Q: The target is the liver-like fatty acid-binding protein of Liolophura japonica, and the binder is a nanobody.

Target sequence: MDKFVGKWEQTATENMENYLKATDVPESDIKKALELLGSGLHETIEISGNDVTITESGNTSSNQQVKKGTLGQEVDFTYHSGQTCKLLFSLEGGDLVETTKGKHTTRVVRKVDGNTMTHLLTAGNVTATRTFKKP

Starting design: QVQLQESGGGLVQAGGSLRLSCAASGTFSSYFVTGWYRQAPGKQREWVAGITGDGTTYYADFVKGRFTISRDNAKNTVFLQMNSLKPEDTAVYYCNRSLEGFPSVRLPWGKGTQVTVSS

Predicted starting complex, target first:
């Protein structure tokens, strides 16, 4: 679990356009959504025992979102926007898996190899990748 | 660039009403969640109300029953109707939009609109 801990900065994305389409983002909004996803993003992961805290930071310091859970325990979660979902963190083959069940069901698999972390995002049959590095 | 502009603030007596407007350039998306936030001096910015792309509304507990969020898609505008205002509602009010599914990814904050509620 220690391999996930730290501050991670997004450096690349792959196939995010198709992922957004699979999550029903309208064609007219795809360009703006990709622009927003490509700027200034980072996350900080803290782990204490089975407790996971992920702080996702956006394009300004005031755009943080904190996700908190205990491995294997589904919790009610409220985004900073007021939206609600069920949030579950789990370990699968040494990878940190985040499952959210709300309007859509989404799955994010975090894989670490050295100083590189990859998010694999899945919606239906579409998989997208966000790549992060330690500064 | 897409920008959000807040308006409709002002000075009002306790028990009064104000209607705030959040205008955006460009098209509203069902996947951009629009929220109203407020910040009093020396306090953190706090969420007040939100409306999702499909029209579902959410409210913070402290404003439930007094405030109503609504949307006019033809005008690209989200409104916050504030009734039964209290001095505690005094703050700068901001609107903001985030991408559904990535709530930390949002448009830059605007200047806000001042609401002052006198006793």
């Amino acid at each position: 679990m220690d391999k996930f801990v730290g501050k991670w900065e997004q450096t690349a994305t792959e196939n995010m356009e198709n992922y957004l389409k699979a999550t029903d983002v309208p064609e007219s909004d795809i360009k703006k959504a990709l622009e927003l996803l490509g700027s200034g993003l980072h996350e900080t992961i803290e782990i204490s025992g089975n407790d996971v805290t992920i702080t996702e930071s956006g394009n300004t310091s005031s755009n943080q979102q904190v996700k908190k859970g205990t491995l294997g325990q589904e919790v009610d979660f409220t985004y900073h926007s007021g939206q609600t979902c069920k949030l579950l963190f789990s370990l699968e083959g040494g990878d940190l898996v985040e499952t959210t069940k709300g309007k859509h069901t989404t799955r994010v698999v975090r894989k670490v190899d050295g100083n590189t972390m990859t998010h694999l995002l899945t919606a239906g049959n579409v998989t997208a990748t966000r790549t992060f590095k330690k500064p | 660039q897409v920008q959000l502009q807040e308006s409709g603030g002002g000075l009002v007596q306790a028990g009064g009403s104000l209607r705030l407007s959040c205008a955006a350039s460009g098209t509203f998306s069902s996947y951009f969640v629009t929220g109203w936030y407020r910040q009093a001096p020396g306090k953190q910015r706090e969420w007040v109300a939100g409306i999702t792309g499909d029209g579902t509304t959410y409210y913070a507990d402290f404003v439930k029953g007094r405030f109503t969020i609504s949307r006019d898609n033809a005008k690209n505008t989200v409104f916050l109707q504030m009734n039964s205002l209290k001095p505690e509602d005094t703050a700068v009010y901001y609107c903001n939009r985030s991408l559904e599914g990535f709530p930390s990814v949002r448009l830059p904050w605007g200047k806000g609109t001042q609401v002052t509620v006198s006793s």

How does this design sit on the target?

A: The structures are predictions, and every effect on binding comes from a calculation, not an experiment. Numbering runs sequentially along each chain, without an antibody scheme.

The binder's CDR3 loop supplies a hydrophobic group: F102 lies against target M16, Y19, L37 and L121, while L99 and V105 meet target A33, L36, L37 and L41. In CDR1, S29 hydrogen-bonds to target D29. In CDR2, D54 forms a salt bridge with target K103. Framework residues Y37 and W47 rest on the target loop from H80 to G82.

Q: The first step is F28I, in the binder's CDR1. Is that a stronger binder, a weaker binder, or no change?

A: No change is predicted. F28 has no consistent partner, whereas the isoleucine leans against target K32. That extra contact brings no clear benefit, so the starting design stays.

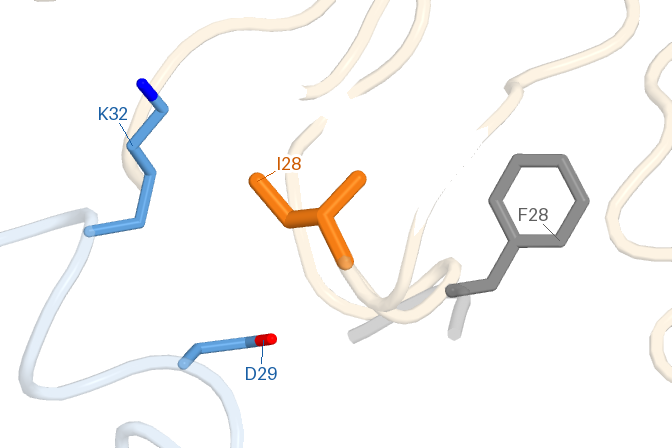
F28I near target D29 and K32, with the old side chain gray, the new one orange and target residues blue. Each close-up shows one of several predicted models, with close polar atoms joined by dashes; the text follows the consensus of the predictions, so the two can differ.

Q: How does T52S, in CDR2, alter the way the binder recognises the target?

A: Predicted recognition is about the same. Threonine rests against target Q83, and serine, a methyl group smaller, loses that contact. It seems to contribute little, and T52 stays.

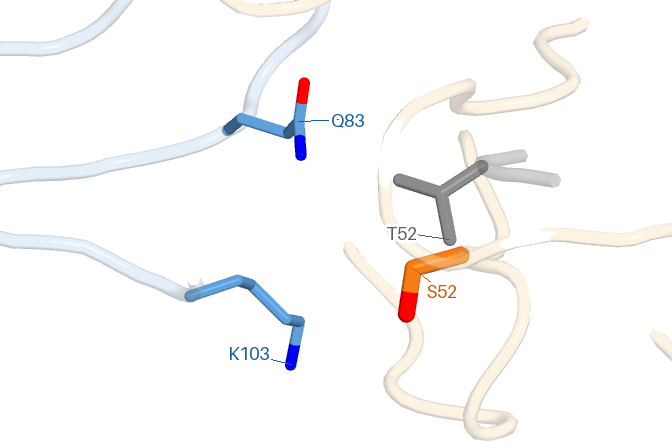
T52S with target Q83 and K103.

Q: Would passing over Y58T, also in CDR2, mean missing a better binder?

A: No, it is predicted to bind about equally well. The tyrosine covers target G82 and Q83, while threonine only grazes G82. The salt bridge from binder D54 to target K103 also disappears, suggesting that neither it nor the ring is essential here. The edit is not kept.

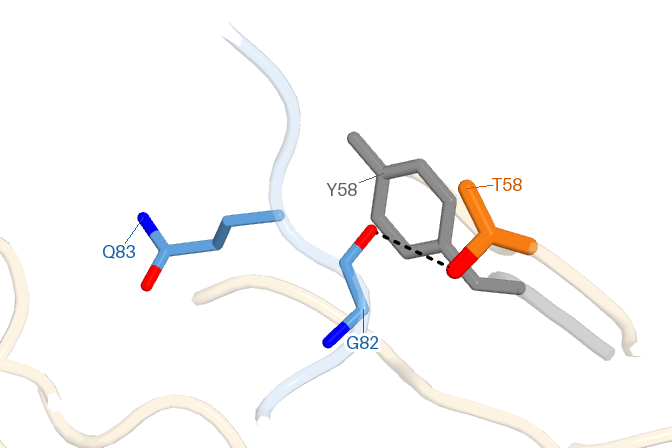
Y58T beside target G82 and Q83.

Q: Does G50D give better affinity than the best design so far?

A: No, predicted affinity is poorer. This CDR2 glycine just brushes target S81. The aspartate version cannot be placed reliably, so contacts cannot explain the loss. There may be too little room for a charged side chain, and G50 stays.

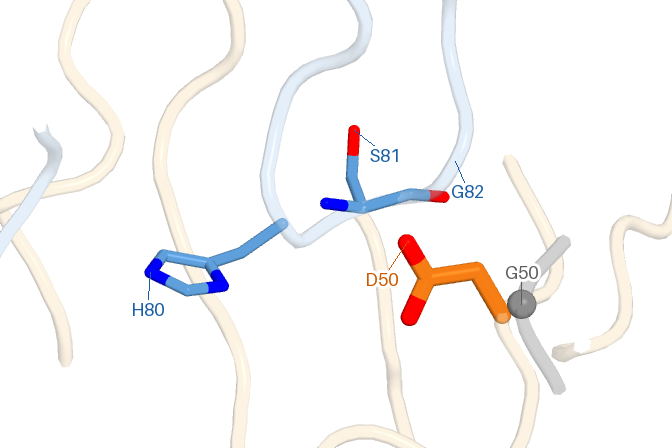
G50D with target H80, S81 and G82.

Q: Does R106W, in CDR3, favour or disfavour binding?

A: Neither, in the model. Arginine lies against target N63 and hydrogen-bonds through its backbone to target N59. Tryptophan spreads across target N63, Q64 and H80, but that bond and binder D54's salt bridge are lost. Gains and losses may cancel, and the edit is set aside.

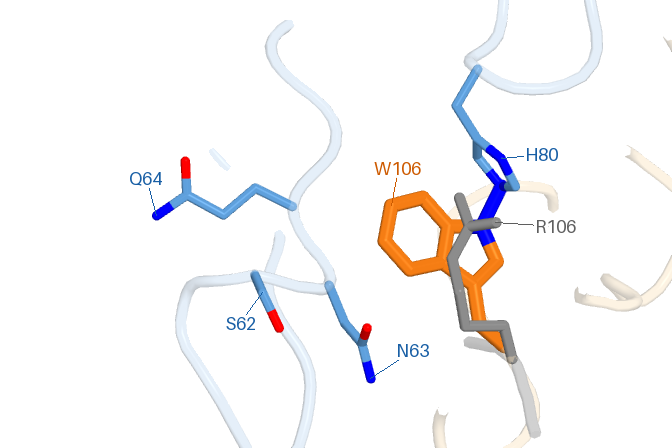
R106W among target S62, N63, Q64 and H80.

Q: Assess whether S104Y, in CDR3, makes a better or a worse binder.

A: Neither; predicted binding stays comparable. Serine touches and hydrogen-bonds to target E56. The longer tyrosine lies along target E56, Q64 and Q65 and bonds to target R130 instead. Reaching more residues gives no clear advantage, so S104 stays.

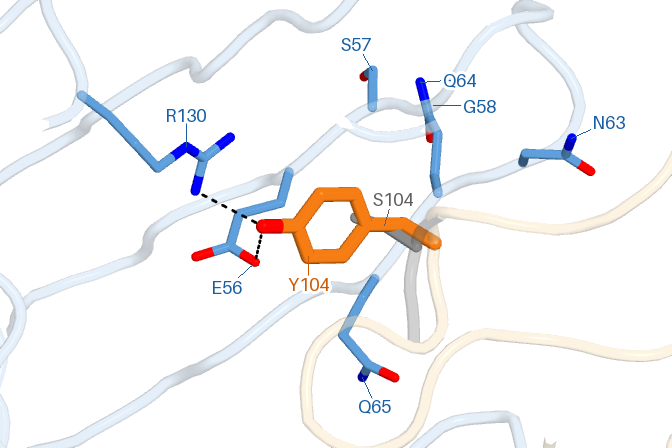
S104Y with target E56, Q64, Q65, R130 and neighbours.

Q: Sort R106G, in CDR3, into a bin: stronger, weaker or unchanged.

A: Stronger, by prediction. Glycine gives up the arginine's contacts with target N59 and N63 and only skims target L36. Elsewhere, binder Y37 gains a hydrogen bond to target H80, and binder W47 moves its bond from the backbone of target S81 to that of H80. Since bulky tryptophan does not help here, removing the side chain or freeing the backbone may let the framework settle better. R106G is carried forward.

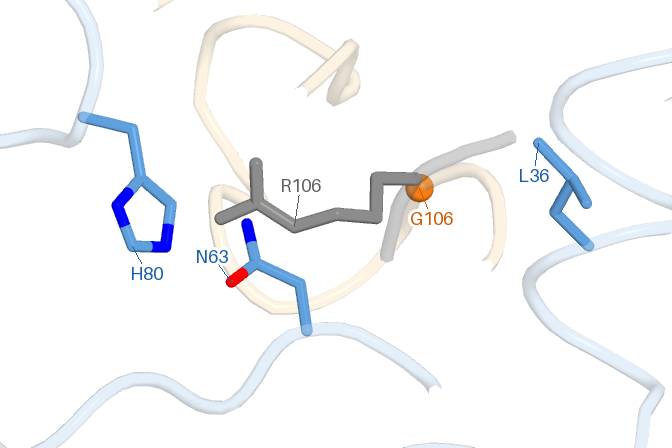
R106G with target L36, N63 and H80.

Q: What does T52R, in CDR2, do to recognition by this new design?

A: Recognition is predicted to worsen. Threonine's contact with target Q83 gives way to a positive charge near target K103, a likely source of repulsion. Binder Y37 also loses its bond to target H80, and new contacts from binder F32 and E100 do not compensate. T52 stays.

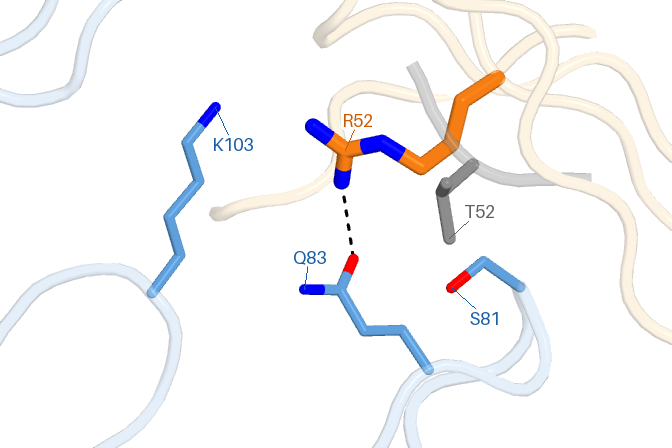
T52R near target S81, Q83 and K103.

Q: If I leave out N96S, at the start of CDR3, do I miss a better binder?

A: No, expected binding is about the same. Asparagine hydrogen-bonds to target N63 and rests against target H80; the shorter serine hardly reaches N63. Other CDR3 contacts shuffle, with binder E100 gaining a bond to target S81 and binder S104 losing one to target E56. The edit is not kept.

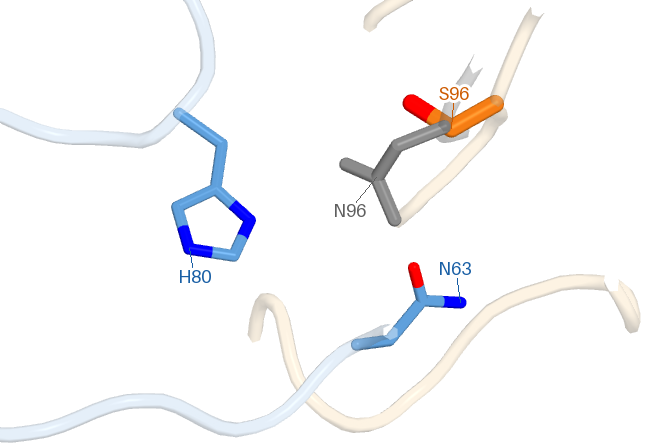
N96S beside target N63 and H80.

Q: Does I51V, in CDR2, improve on the affinity of the best design so far?

A: No, computed affinity is about equal. Both side chains make only glancing contact with target S81, so trimming one carbon changes little at the interface. I51 stays.

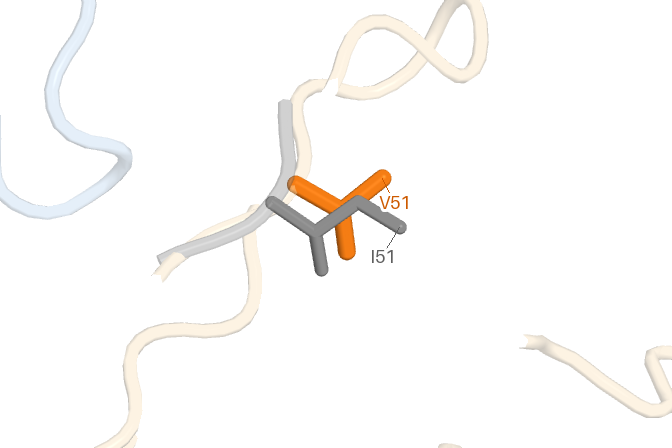
I51V, with no target residue close enough to be drawn.

Q: Comment on whether S98R, in CDR3, favours or disfavours binding.

A: It favours binding in the prediction. Serine scarcely reaches target H80, whereas arginine lies along target N63 and hydrogen-bonds to its backbone. A long hydrogen-bond donor plausibly suits this spot because it can reach a backbone carbonyl that serine cannot. Binder Y31 and V33 also gain contacts with target D29 and Q83 respectively, while the framework's bonds to target H80 rearrange. S98R joins R106G.

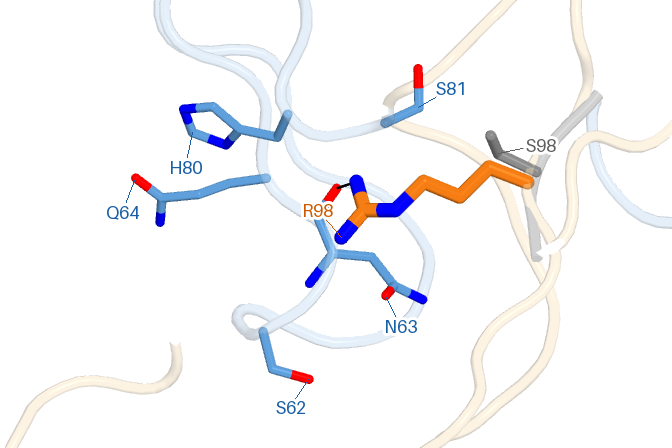
S98R among target S62, N63, Q64, H80 and S81.

Q: Does S104G, in CDR3, turn this into a better or a worse binder?

A: Neither; the modelled binding is comparable. Serine now touches target E56 and shares a backbone hydrogen bond with target G58. Glycine makes only faint contacts around them. With tyrosine also tolerated earlier, this position seems undemanding about size. S104 stays.

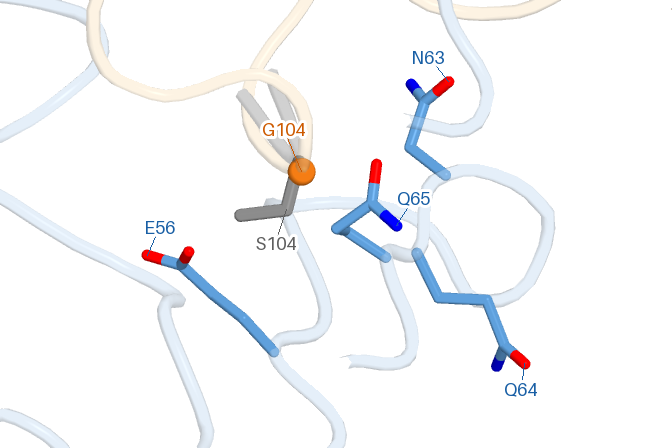
S104G with target E56, N63, Q64 and Q65.

Q: Where does E100K, in CDR3, belong: stronger, weaker or no change?

A: It is a weaker binder, by prediction. Glutamate forms a salt bridge with target K103 and a backbone hydrogen bond to target Q83. Lysine keeps the backbone bond but loses the bridge, which points to the charge reversal as the cause. E100 stays.

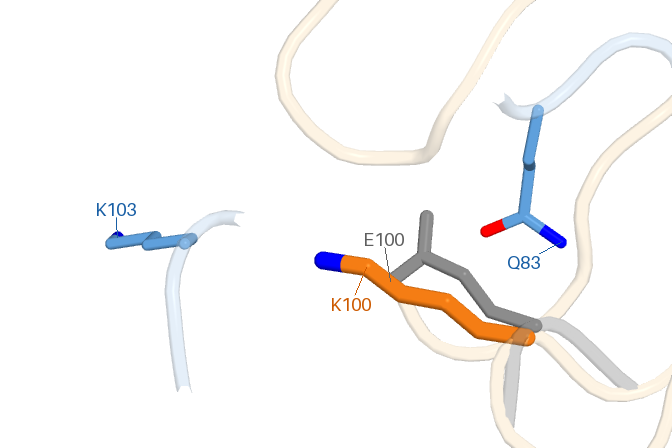
E100K near target Q83 and K103.

Q: With R106G and S98R in place, how does T52S alter recognition?

A: Predicted recognition is again essentially unchanged. Threonine only brushes target Q83 in this design, and serine finds no lasting partner. There is apparently little to lose, and T52 stays.

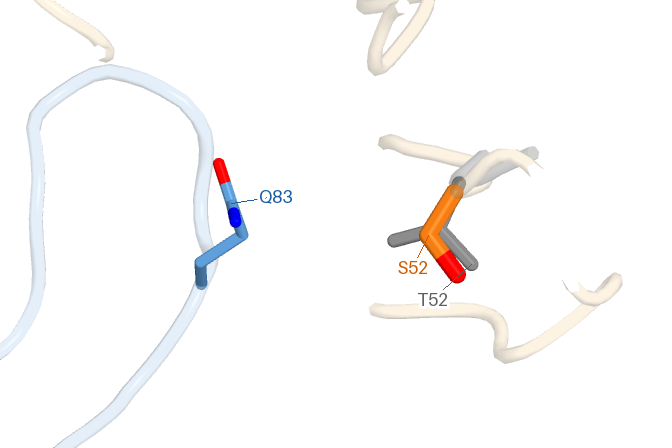
T52S beside target Q83.

Q: Would dropping F32L, in CDR1, cost me a better binder?

A: No, it is expected to bind about the same. The phenylalanine ring lies against target K32 and L36, and leucine holds neither contact. Binder T52 regains contact with target Q83 as binder E100 loses its bond there. The contacts do not show why losing the ring costs so little. F32 stays.

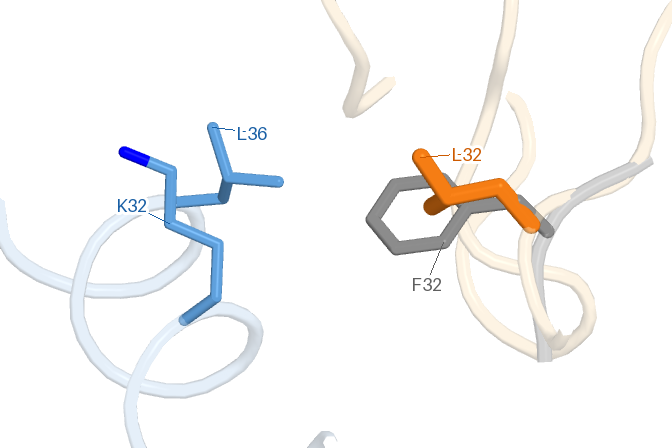
F32L with target K32 and L36.

Q: Does N96T, in CDR3, give better affinity than the best design so far?

A: Yes, predicted affinity is better. Asparagine by now only grazes target N63, while threonine sits against target H80. CDR1 also gains contact with the target helix, binder F28 meeting K32 and L36 and binder F32 meeting A33, although framework hydrogen bonds to the target backbone at H80 and S81 are lost. Serine brings no gain here, so threonine's branched shape may matter, but that comparison comes from a design without R98. N96T is carried forward.

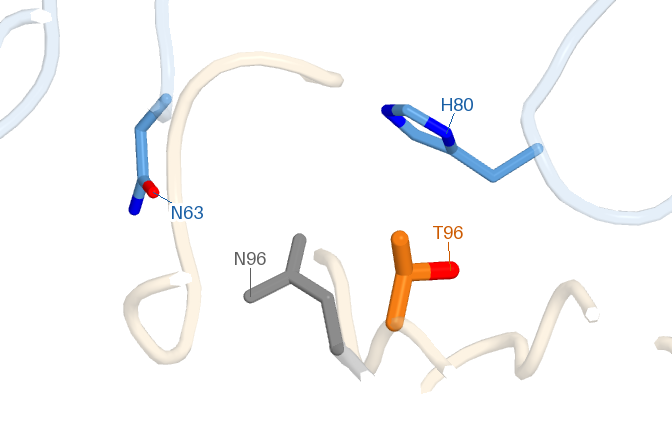
N96T beside target N63 and H80.

Q: Is binding favoured or disfavoured by E100R, in CDR3?

A: It is strongly disfavoured in the prediction. In this design glutamate rests against target Y79, and arginine brings a positive charge close to target K103. Binder F28, Y31 and F32 each lose a contact too. Together with the lysine result, this suggests that the area around target K103 resists positive side chains. E100 stays.

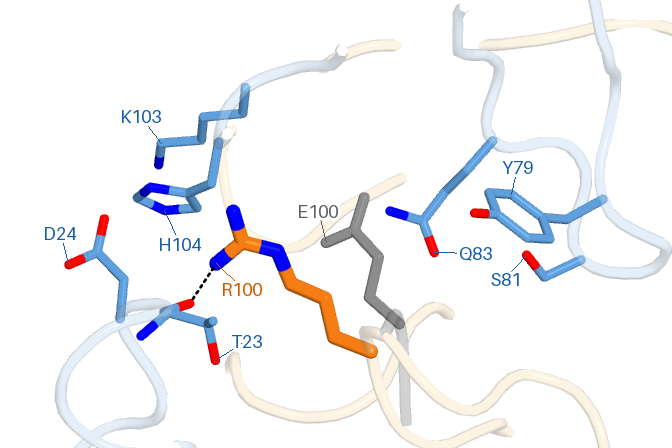
E100R with target Y79, S81, Q83, K103 and neighbours.

Q: Assess T52I, in CDR2: a better binder or a worse one?

A: A far worse one, as modelled. Threonine rests against target Q83, whereas isoleucine only skims target S81 and Q83. In CDR3, binder P103 loses its contact with target F77 and its backbone bond to target H80, though it now leans on H80. Serine is tolerated and arginine is not, so a larger side chain may disturb the fit, but the contacts do not fully explain so large a loss. T52 stays.

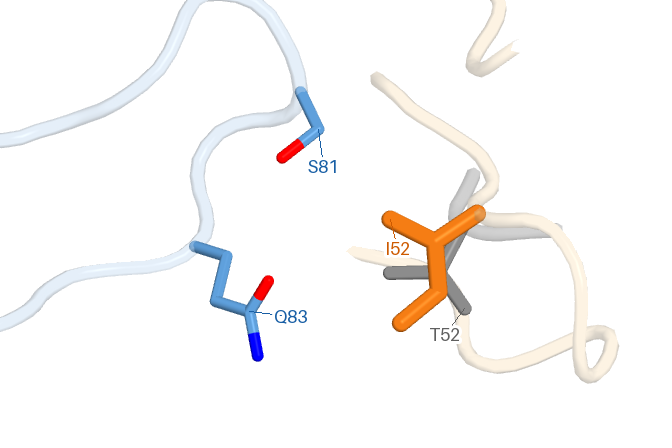
T52I near target S81 and Q83.

Q: Which design is best overall?

A: The one carrying N96T, S98R and R106G, all in CDR3. It is predicted to bind far better than the start, with moderate confidence in the modelled interface.

Final design: QVQLQESGGGLVQAGGSLRLSCAASGTFSSYFVTGWYRQAPGKQREWVAGITGDGTTYYADFVKGRFTISRDNAKNTVFLQMNSLKPEDTAVYYCTRRLEGFPSVGLPWGKGTQVTVSS

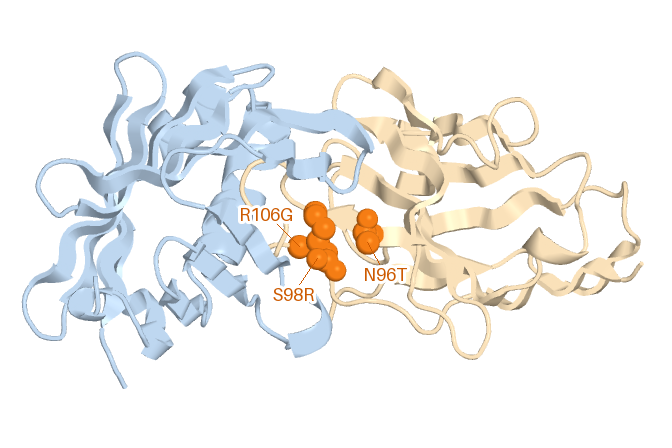
The whole final complex, with the target pale blue, the binder pale orange and the side chains that differ from the start as orange spheres.

Q: What does this target want from a binder?

A: The predictions favour a hydrophobic centre with well-fitted polar contacts around it. Binder L99, F102 and V105 cover the target's nonpolar patch around L37, and P103 meets target F77 and Y79. Binder Y37 and W47 hold the target's H80 loop, while CDR1 aromatics line the target from P26 to L36. The roles of those CDR3 and framework residues are inferred from structure alone, since no edit tests them.

The predicted gains come near target N63 and H80: a compact, branched threonine at binder position 96, a long hydrogen-bonding arginine at 98, and glycine at 106, whose backbone bonds to target N63 in the final model.

The predictions also favour keeping glycine at binder position 50, a small polar residue at 52 and glutamate at 100. They argue against positive charge at 52 or 100, close to target K103, and against hydrophobic bulk at 52. Binder positions 28, 32, 51, 58 and 104 tolerate the replacements tried, and simply adding contacts does not reliably improve predicted binding.